# Mutating a minibinder against an Acinetobacter SMI1/KNR4 family protein

The surface covered here is a patch of loops and neighbouring strands on an SMI1/KNR4 family protein from Acinetobacter. A 78-residue minibinder meets it with a helix and a small sheet. All structures and binding outcomes below are computational estimates, and none has been measured.

Target sequence: MSKFVDACIQLKVLLNASQGKPIEFPSGVVYEFHLIKLYTLQEITSFELKFNLILPDSFKYFLSEVGASQLYVDNFGLGFDFIPLDEIYNFSSDVFLEMENPFPQLFLFASNTGRGDVIGFDLREAISDKMSIFSHEDDPETWLDDTEHWSTFENWLIQLVSSEAEIDLIYPISNGGI

Starting binder: MSEHAKRRLERVAGFLRAFLRRRGIREAYFVRELPNRIVIFRAILFERDGYEYVDLYATILNEDGELVLSDELVARVR

Modelled complex:
């Protein structure tokens, strides 16, 4: 938890420092950070009741402390979009188009626009915080078929922040010790 | 343009190539709306020497609606 909390604090600092303006990092890469919506626990609970789902505790912490945000956005607008809760259903609908929409069992909450990937939770199990990254090159009907490679939101966010979004996120980051 | 930005643009171009191929079309626009600017990507699928390519062009409009970048080629992928 402390590493995850530290990552959220760092994102809050970056959001406040950037306020939509570019920040140059030591590597020379330039990113901007846009806060979209910060949530109260009441707003999150109302959303869970509306859709009869339970979000992972780490994700609810992120929504209340960091907020739905656009993170690590480059000059061309490519980066990580965390989708506001009132847009989540429509986001999922747009991804699946004419296919059957698996929302909320597959809960898509973010997009990596620099890779054309979407990011989501498997909510078929009420106590799971398993998440994965899905490439549009893969068949969406297969996205829930194999959960062995799945990570947690905490671990993924820790690595996103510590790598300053320079790490290759096409492959889910497993526990590097194993 | 940095190497990091080039890699991101090439990945976007690859995604749009797959989209164009799946839909059976040769050209599409992808719009990114940010609080401080609008970025318009134009992807063009074409064939040359037996290989399929996509060109990605970008247009950037600032907050005032002024063109910062006008339909400039930013990536080509095979």
């Amino acid at each position: 938890m402390s590493k995850f909390v530290d990552a959220c604090i760092q994102l809050k600092v970056l959001l406040n420092a950037s306020q939509g303006k570019p920040i140059e990092f030591p590597s020379g890469v330039v990113y901007e950070f846009h806060l979209i919506k910060l949530y109260t626990l009441q707003e999150i609970t109302s959303f869970e009741l509306k859709f009869n789902l339970i979000l992972p505790d780490s994700f609810k912490y992120f929504l209340s402390e960091v907020g739905a945000s656009q993170l690590y956005v480059d000059n061309f607008g490519l980066g990580f979009d965390f989708i506001p809760l009132d847009e989540i259903y429509n986001f999922s609908s747009d991804v699946f188009l004419e296919m059957e929409n698996p929302f909320p069992q597959l809960f898509l909450f973010a997009s990596n626009t620099g890779r054309g990937d979407v990011i989501g939770f498997d909510l078929r199990e009420a106590i799971s915080d398993k998440m994965s990254i899905f490439s549009h090159e893969d068949d969406p009907e297969t996205w829930l078929d194999d959960t062995e490679h799945w990570s947690t939101f905490e671990n993924w966010l820790i690595q996103l922040v510590s790598s300053e979004a320079e790490i290759d996120l096409i492959y889910p980051i497993s526990n590097g010790g194993i | 343009m940095s190497e990091h930005a080039k890699r991101r643009l090439e990945r976007v171009a690859g995604f749009l190539r797959a989209f164009l191929r799946r839909r059976g079309i040769r050209e599409a626009y992808f719009v990114r709306e940010l609080p401080n600017r609008i970025v318009i990507f134009r992807a063009i699928l074409f064939e040359r020497d037996g290989y399929e390519y996509v060109d990605l062009y970008a247009t950037i409009l600032n907050e005032d609606g002024e063109l910062v970048l006008s339909d400039e080629l930013v990536a080509r992928v095979r």

Each step mutates the parent sequence, meaning the best design so far, and is compared with it. Mutations always refer to the binder.

## Helix 1 and the first two strands

Step 1. With A5->M in helix 1, the modelled complex seems just as tightly bound. Alanine has no steady contact, whereas methionine reaches target D74 and F76. Binder R8 and L9 lose packing on target L78, and R8 also on G114, which may cancel the gain. The mutation is not kept.

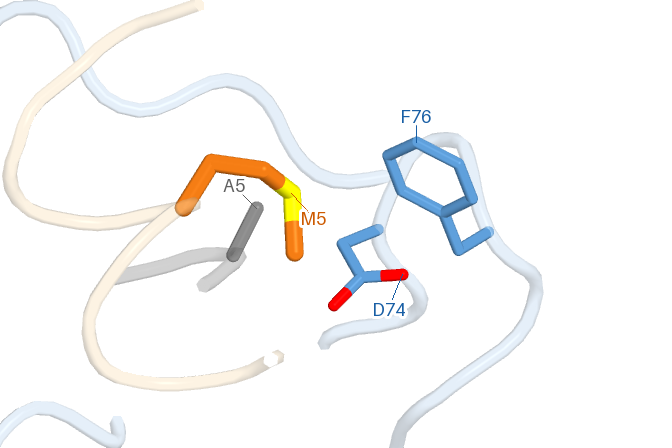
A5->M beside target D74 and F76, with the old side chain gray, the new one orange and target residues blue. Throughout, dashed lines are the polar contacts of just the one model drawn; the text goes by what most predictions agree on, which may be fewer bonds.

Step 2. The R11->I change, also in helix 1, is predicted to be neutral for binding. Isoleucine keeps the packing on target R115 without placing a positive charge beside it. Binder R8 loses contact with target G114, perhaps offsetting that relief. The parent sequence stands.

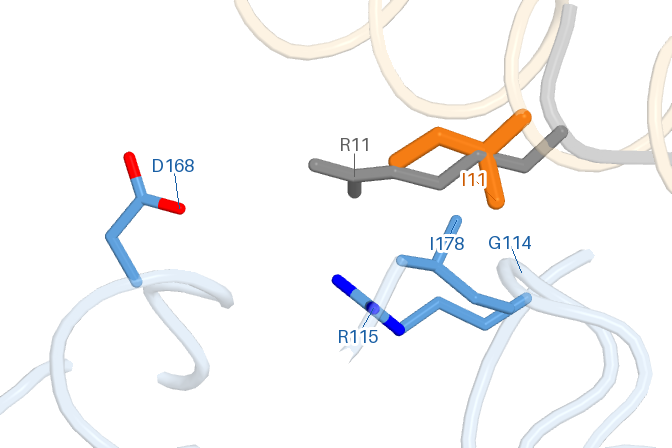
R11->I near target G114 and R115.

Step 3. Scoring R32->T in strand 1 with R37->M in strand 2 suggests far poorer binding. In the parent, R32 forms a salt bridge with target D81 and R37 with E32, and both hydrogen-bond to the target's loop backbone. The variant cannot be placed reliably on the target. Losing these charged anchors is a plausible cause, though their shares cannot be separated. The pair is dropped.

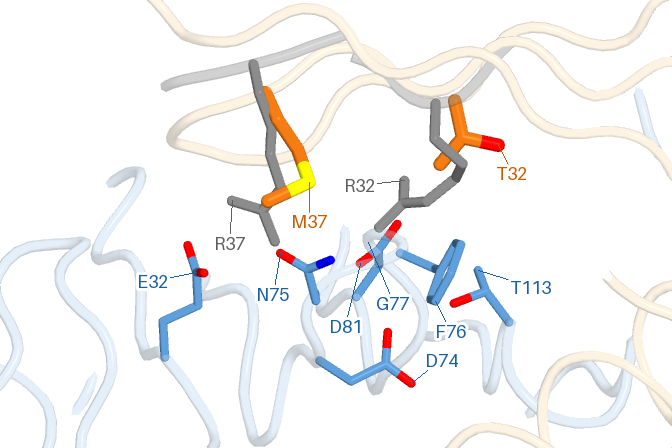
R32->T and R37->M overlaid on the parent's pose, with target E32, D74, N75, G77 and D81.

Step 4. V12->F in helix 1 counts as a predicted winner for binding. Like valine, phenylalanine packs on target L78 and G114, and its backbone now hydrogen-bonds to that of G114. Binder F15 gains contact with target R115, while R8 and L9 give up some packing. The larger ring probably fills the space beside the glycine better. This variant becomes the parent sequence.

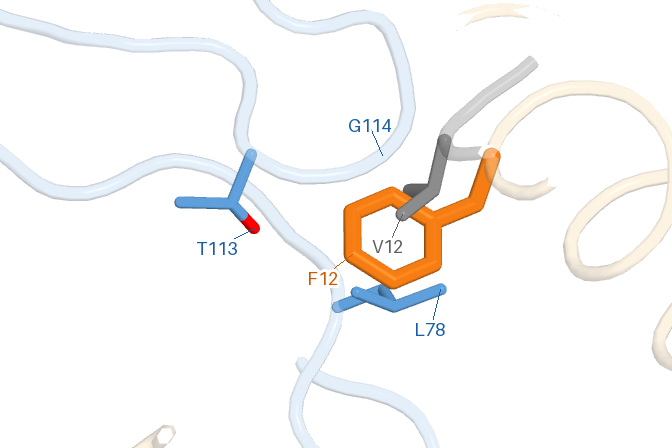
V12->F with target L78, T113 and G114.

Step 5. The binder is altered by R32->Y, and its predicted grip loosens. Arginine's salt bridge to target D81 and hydrogen bond to the G77 backbone disappear, and tyrosine only grazes G77, L78 and T113. Binder N36 also loses its hydrogen bond to target E32. An uncharged ring apparently cannot replace arginine here, and R32 stays.

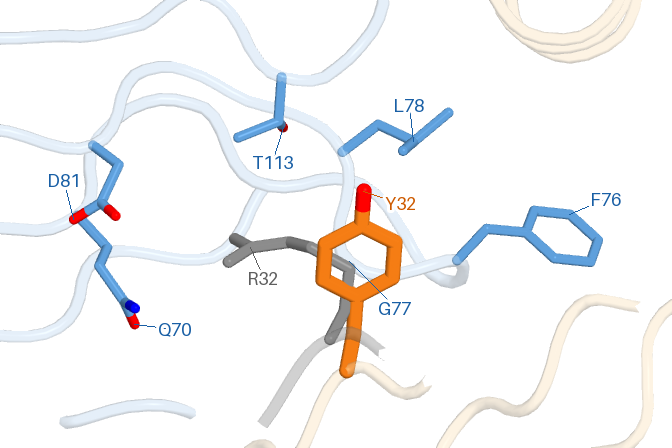
R32->Y with target G77, L78, D81 and T113.

## The sheet and its connecting loop

Step 6. T59->Y in strand 3 with L73->F in strand 4 likely makes a much looser binder than the parent. Neither position touches the target steadily, before or after. Elsewhere, binder R37 loses target N75 and I60 loses F76, while N36 and D71 gain packing on target H34 and F76, respectively. The bulky rings may disturb the sheet, but the contacts do not establish a cause. Neither is kept.

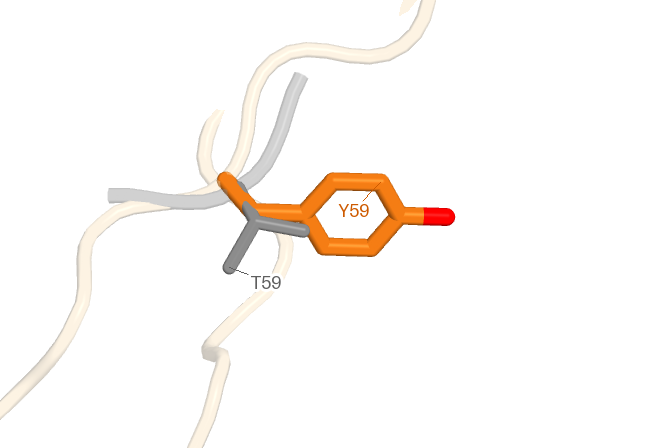
T59->Y, with no target residue close enough to be drawn.

Step 7. With L34->F in strand 1 and N36->G in the following loop, the modelled complex seems far more loosely bound. Phenylalanine retains leucine's packing on target V73 and G77. Glycine loses asparagine's hydrogen bonds to target E32 and the G20 backbone, and may make the loop floppier. That is a plausible explanation, although neither mutation is tested alone. Both are discarded.

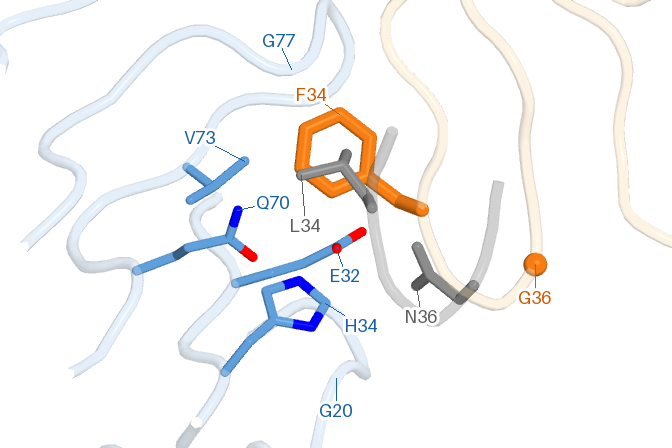
L34->F and N36->G with target G20, E32, V73 and G77.

## The helix face toward target R115

Step 8. The R11->I change, now on a parent carrying F12, is predicted to help binding. A like-charge approach to target R115 gives way to packing against it, presumably on its hydrocarbon stem. Unlike in step 2, no contact is lost elsewhere, so the benefit seems to depend on the neighbouring residue. I11 joins the parent sequence.

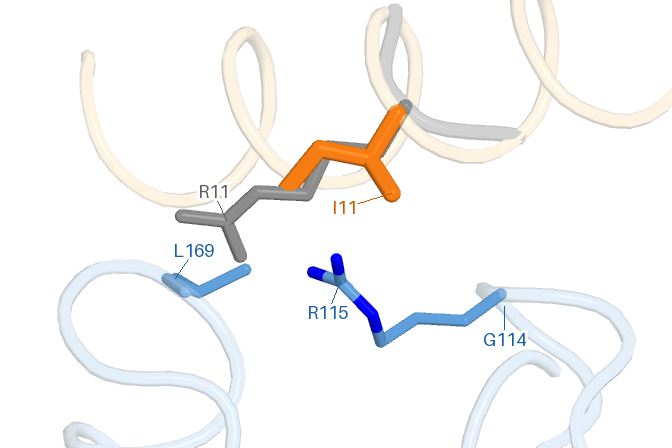
R11->I with target G114, R115 and L169.

Step 9. Scoring G14->N in helix 1 suggests unchanged binding. Neither residue makes steady contact with the target, consistent with a position outside the interface. G14 is retained.

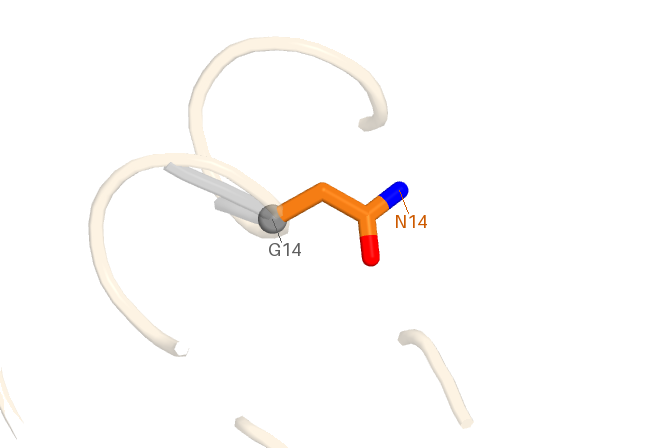
G14->N, with no target residue near enough to show.

Step 10. F15->Y in helix 1 rates as neutral for predicted binding. Both rings pack on target R115, G116 and H136, and the added hydroxyl finds no hydrogen-bond partner on the target. Binder H4 gains packing on target Y31 without evident benefit. The parent keeps F15.

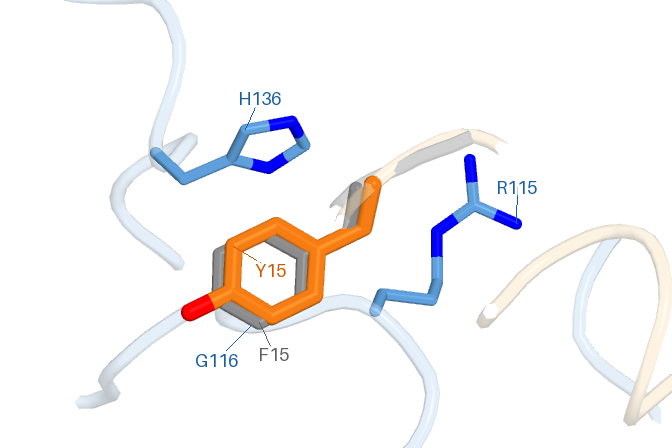
F15->Y against target R115, G116 and H136.

## Helix and strand contacts around the target loops

Step 11. The binder is altered by R7->G in helix 1 and L34->H in strand 1. Its predicted grip is greatly loosened. Position 7 has no steady contact in either form. The new histidine keeps leucine's packing on target V73 and G77, reaches the target's own H34, and hydrogen-bonds to Q70 and the G77 backbone. Binder H4, however, loses its hydrogen bond to target Y31. Glycine may destabilize the helix, or histidine may be costly to bury; the pair does not distinguish these, and is dropped.

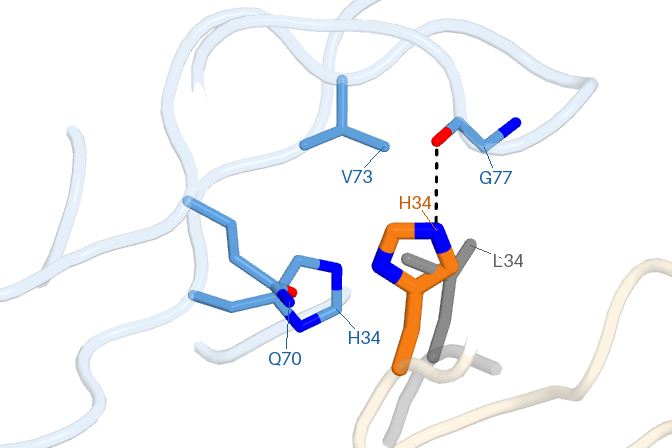
L34->H with target H34, Q70, V73 and G77.

Step 12. F15->E likely makes a looser binder than the parent. Glutamate still packs on target R115 and H136 and adds a hydrogen bond to H136, but it loses G116 and brings negative charge near E137. The new bond seems not to repay these costs, and F15 stays.

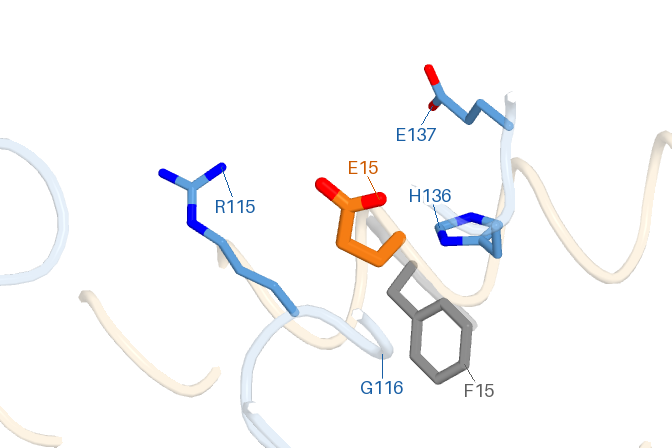
F15->E with target R115, G116, H136 and E137.

Step 13. With R8->S in helix 1 and L69->E in strand 4, the modelled complex seems more loosely bound. Serine offers target D74 a hydrogen bond in place of arginine's salt bridge and packing. Glutamate scarcely reaches target F76, against which leucine packs. Either loss could matter, and neither mutation is kept.

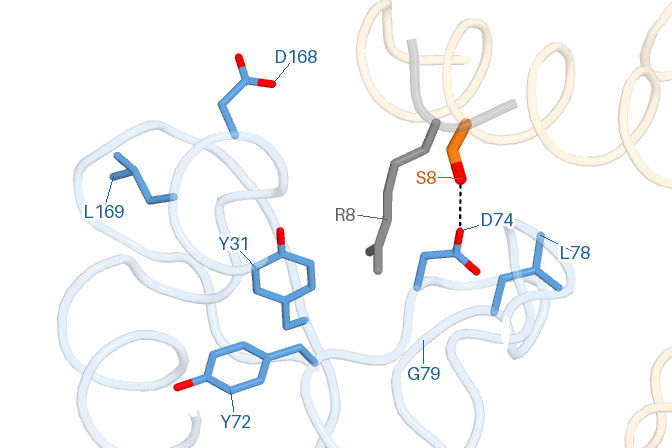
R8->S with target Y72, D74 and L78.

Step 14. The combined R32->A and I60->V change is predicted to hurt binding severely. Alanine gives up arginine's contacts with target D81, G77 and T113, only brushing F76 and G77. In strand 3, the shorter valine nearly loses isoleucine's contact with target F76. The result agrees with step 5 on R32, but valine may contribute too. The parent sequence stands.

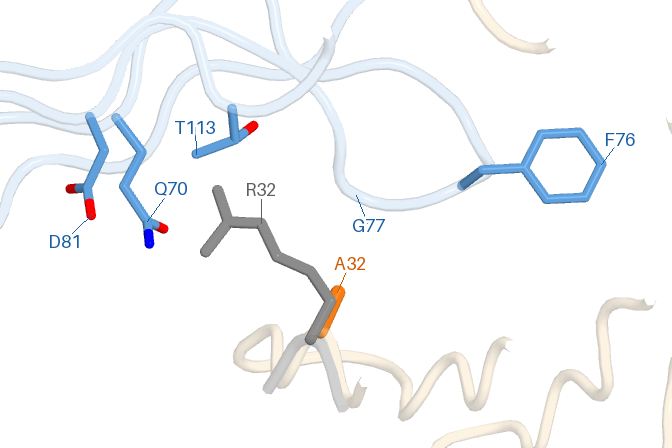
R32->A with target F76, G77, D81 and T113.

## Helix 1 along target G114 to E137

Step 15. Scoring F12->T suggests far poorer binding. Threonine still packs on target L78 and G114 and hydrogen-bonds to the G114 backbone, so the contacts alone hardly explain the drop. Together with the valine comparison in step 4, it suggests that this site prefers a large hydrophobic ring to a small branched side chain. F12 is retained.

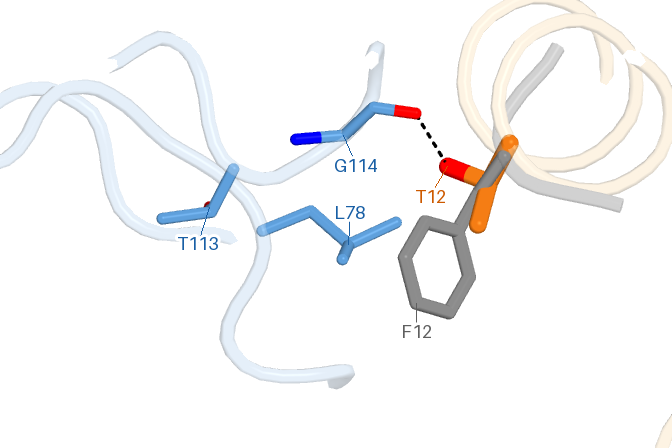
F12->T with target L78, T113 and G114.

Step 16. F15->R counts as a predicted loser for binding. Arginine gains a salt bridge with target E137 and a hydrogen bond to S135, and binder A18 now packs on E137. However, it loses the ring's packing on target G116 and H136 and sits near the like charge of R115. With both charges faring worse and tyrosine tolerated, aromatic packing appears to be what this position needs. F15 stays.

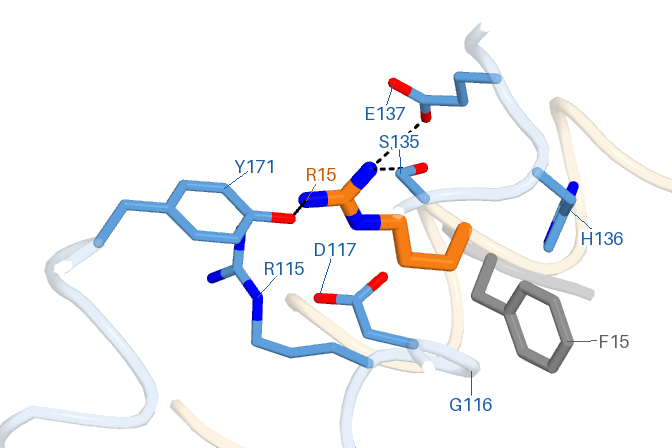
F15->R with target R115, S135, H136 and E137.

Step 17. The binder is altered by A5->M and A18->D, both in helix 1, and its predicted grip tightens. Methionine again adds packing on target D74 and F76, where alanine has no steady contact. Aspartate turns alanine's glancing contact with target H136 into packing and a hydrogen bond, despite the nearby negative charge of E137. A5->M was neutral only on an earlier parent, and step 8 shows that background matters, so neither mutation can take sole credit. Both are carried forward.

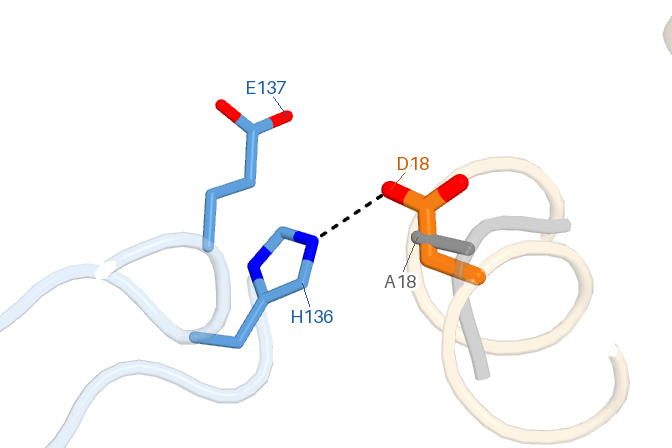
A18->D with target H136 and E137.

## The resulting interface

The best design carries A5->M, R11->I, V12->F and A18->D. It is predicted to bind far better than the starting binder, with a confidently modelled interface.

Final binder: MSEHMKRRLEIFAGFLRDFLRRRGIREAYFVRELPNRIVIFRAILFERDGYEYVDLYATILNEDGELVLSDELVARVR

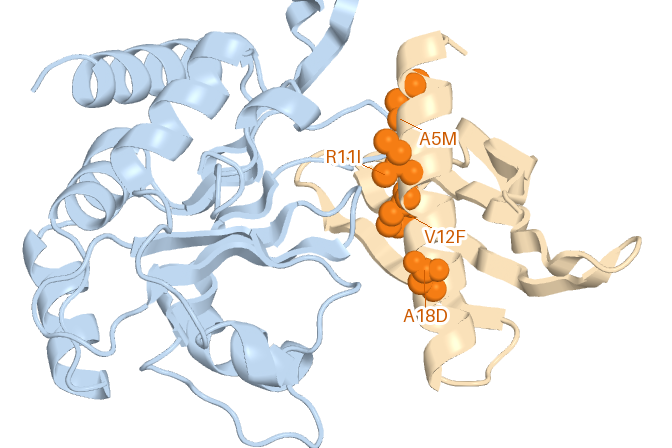
The whole final complex, with the target pale blue, the binder pale orange and side chains that differ from the start as orange spheres.

The predictions favor a hydrophobic cradle for target F76, formed by binder M1, M5, L9, V39, F41, A58, I60, L69 and V74. Along the helix, they favor a large ring at position 12 over target L78 and G114, and phenylalanine or tyrosine at 15 over R115, G116 and H136. Alongside F12, isoleucine at 11 suits target R115 better than arginine. Binder D18 and R22 hydrogen-bond to target H136, although their individual contributions are untested.

Around this core, the models pair binder arginines with target acids: R8 with D74, R32 with D81 and R37 with E32. Only R32 is mutated alone, so its support is the most direct. Binder L34 covers target V73 and G77, and N36 hydrogen-bonds to G20 and E32.

The predictions disfavor charge at position 15, a small polar residue at 12 and replacement of R32. Paired mutations also caution against weakening the F76 cradle, adding bulk at 59 and 73, or placing glycine at 7 or 36. At positions 12 and 15, polar contacts do not make up for a lost aromatic ring in predicted binding.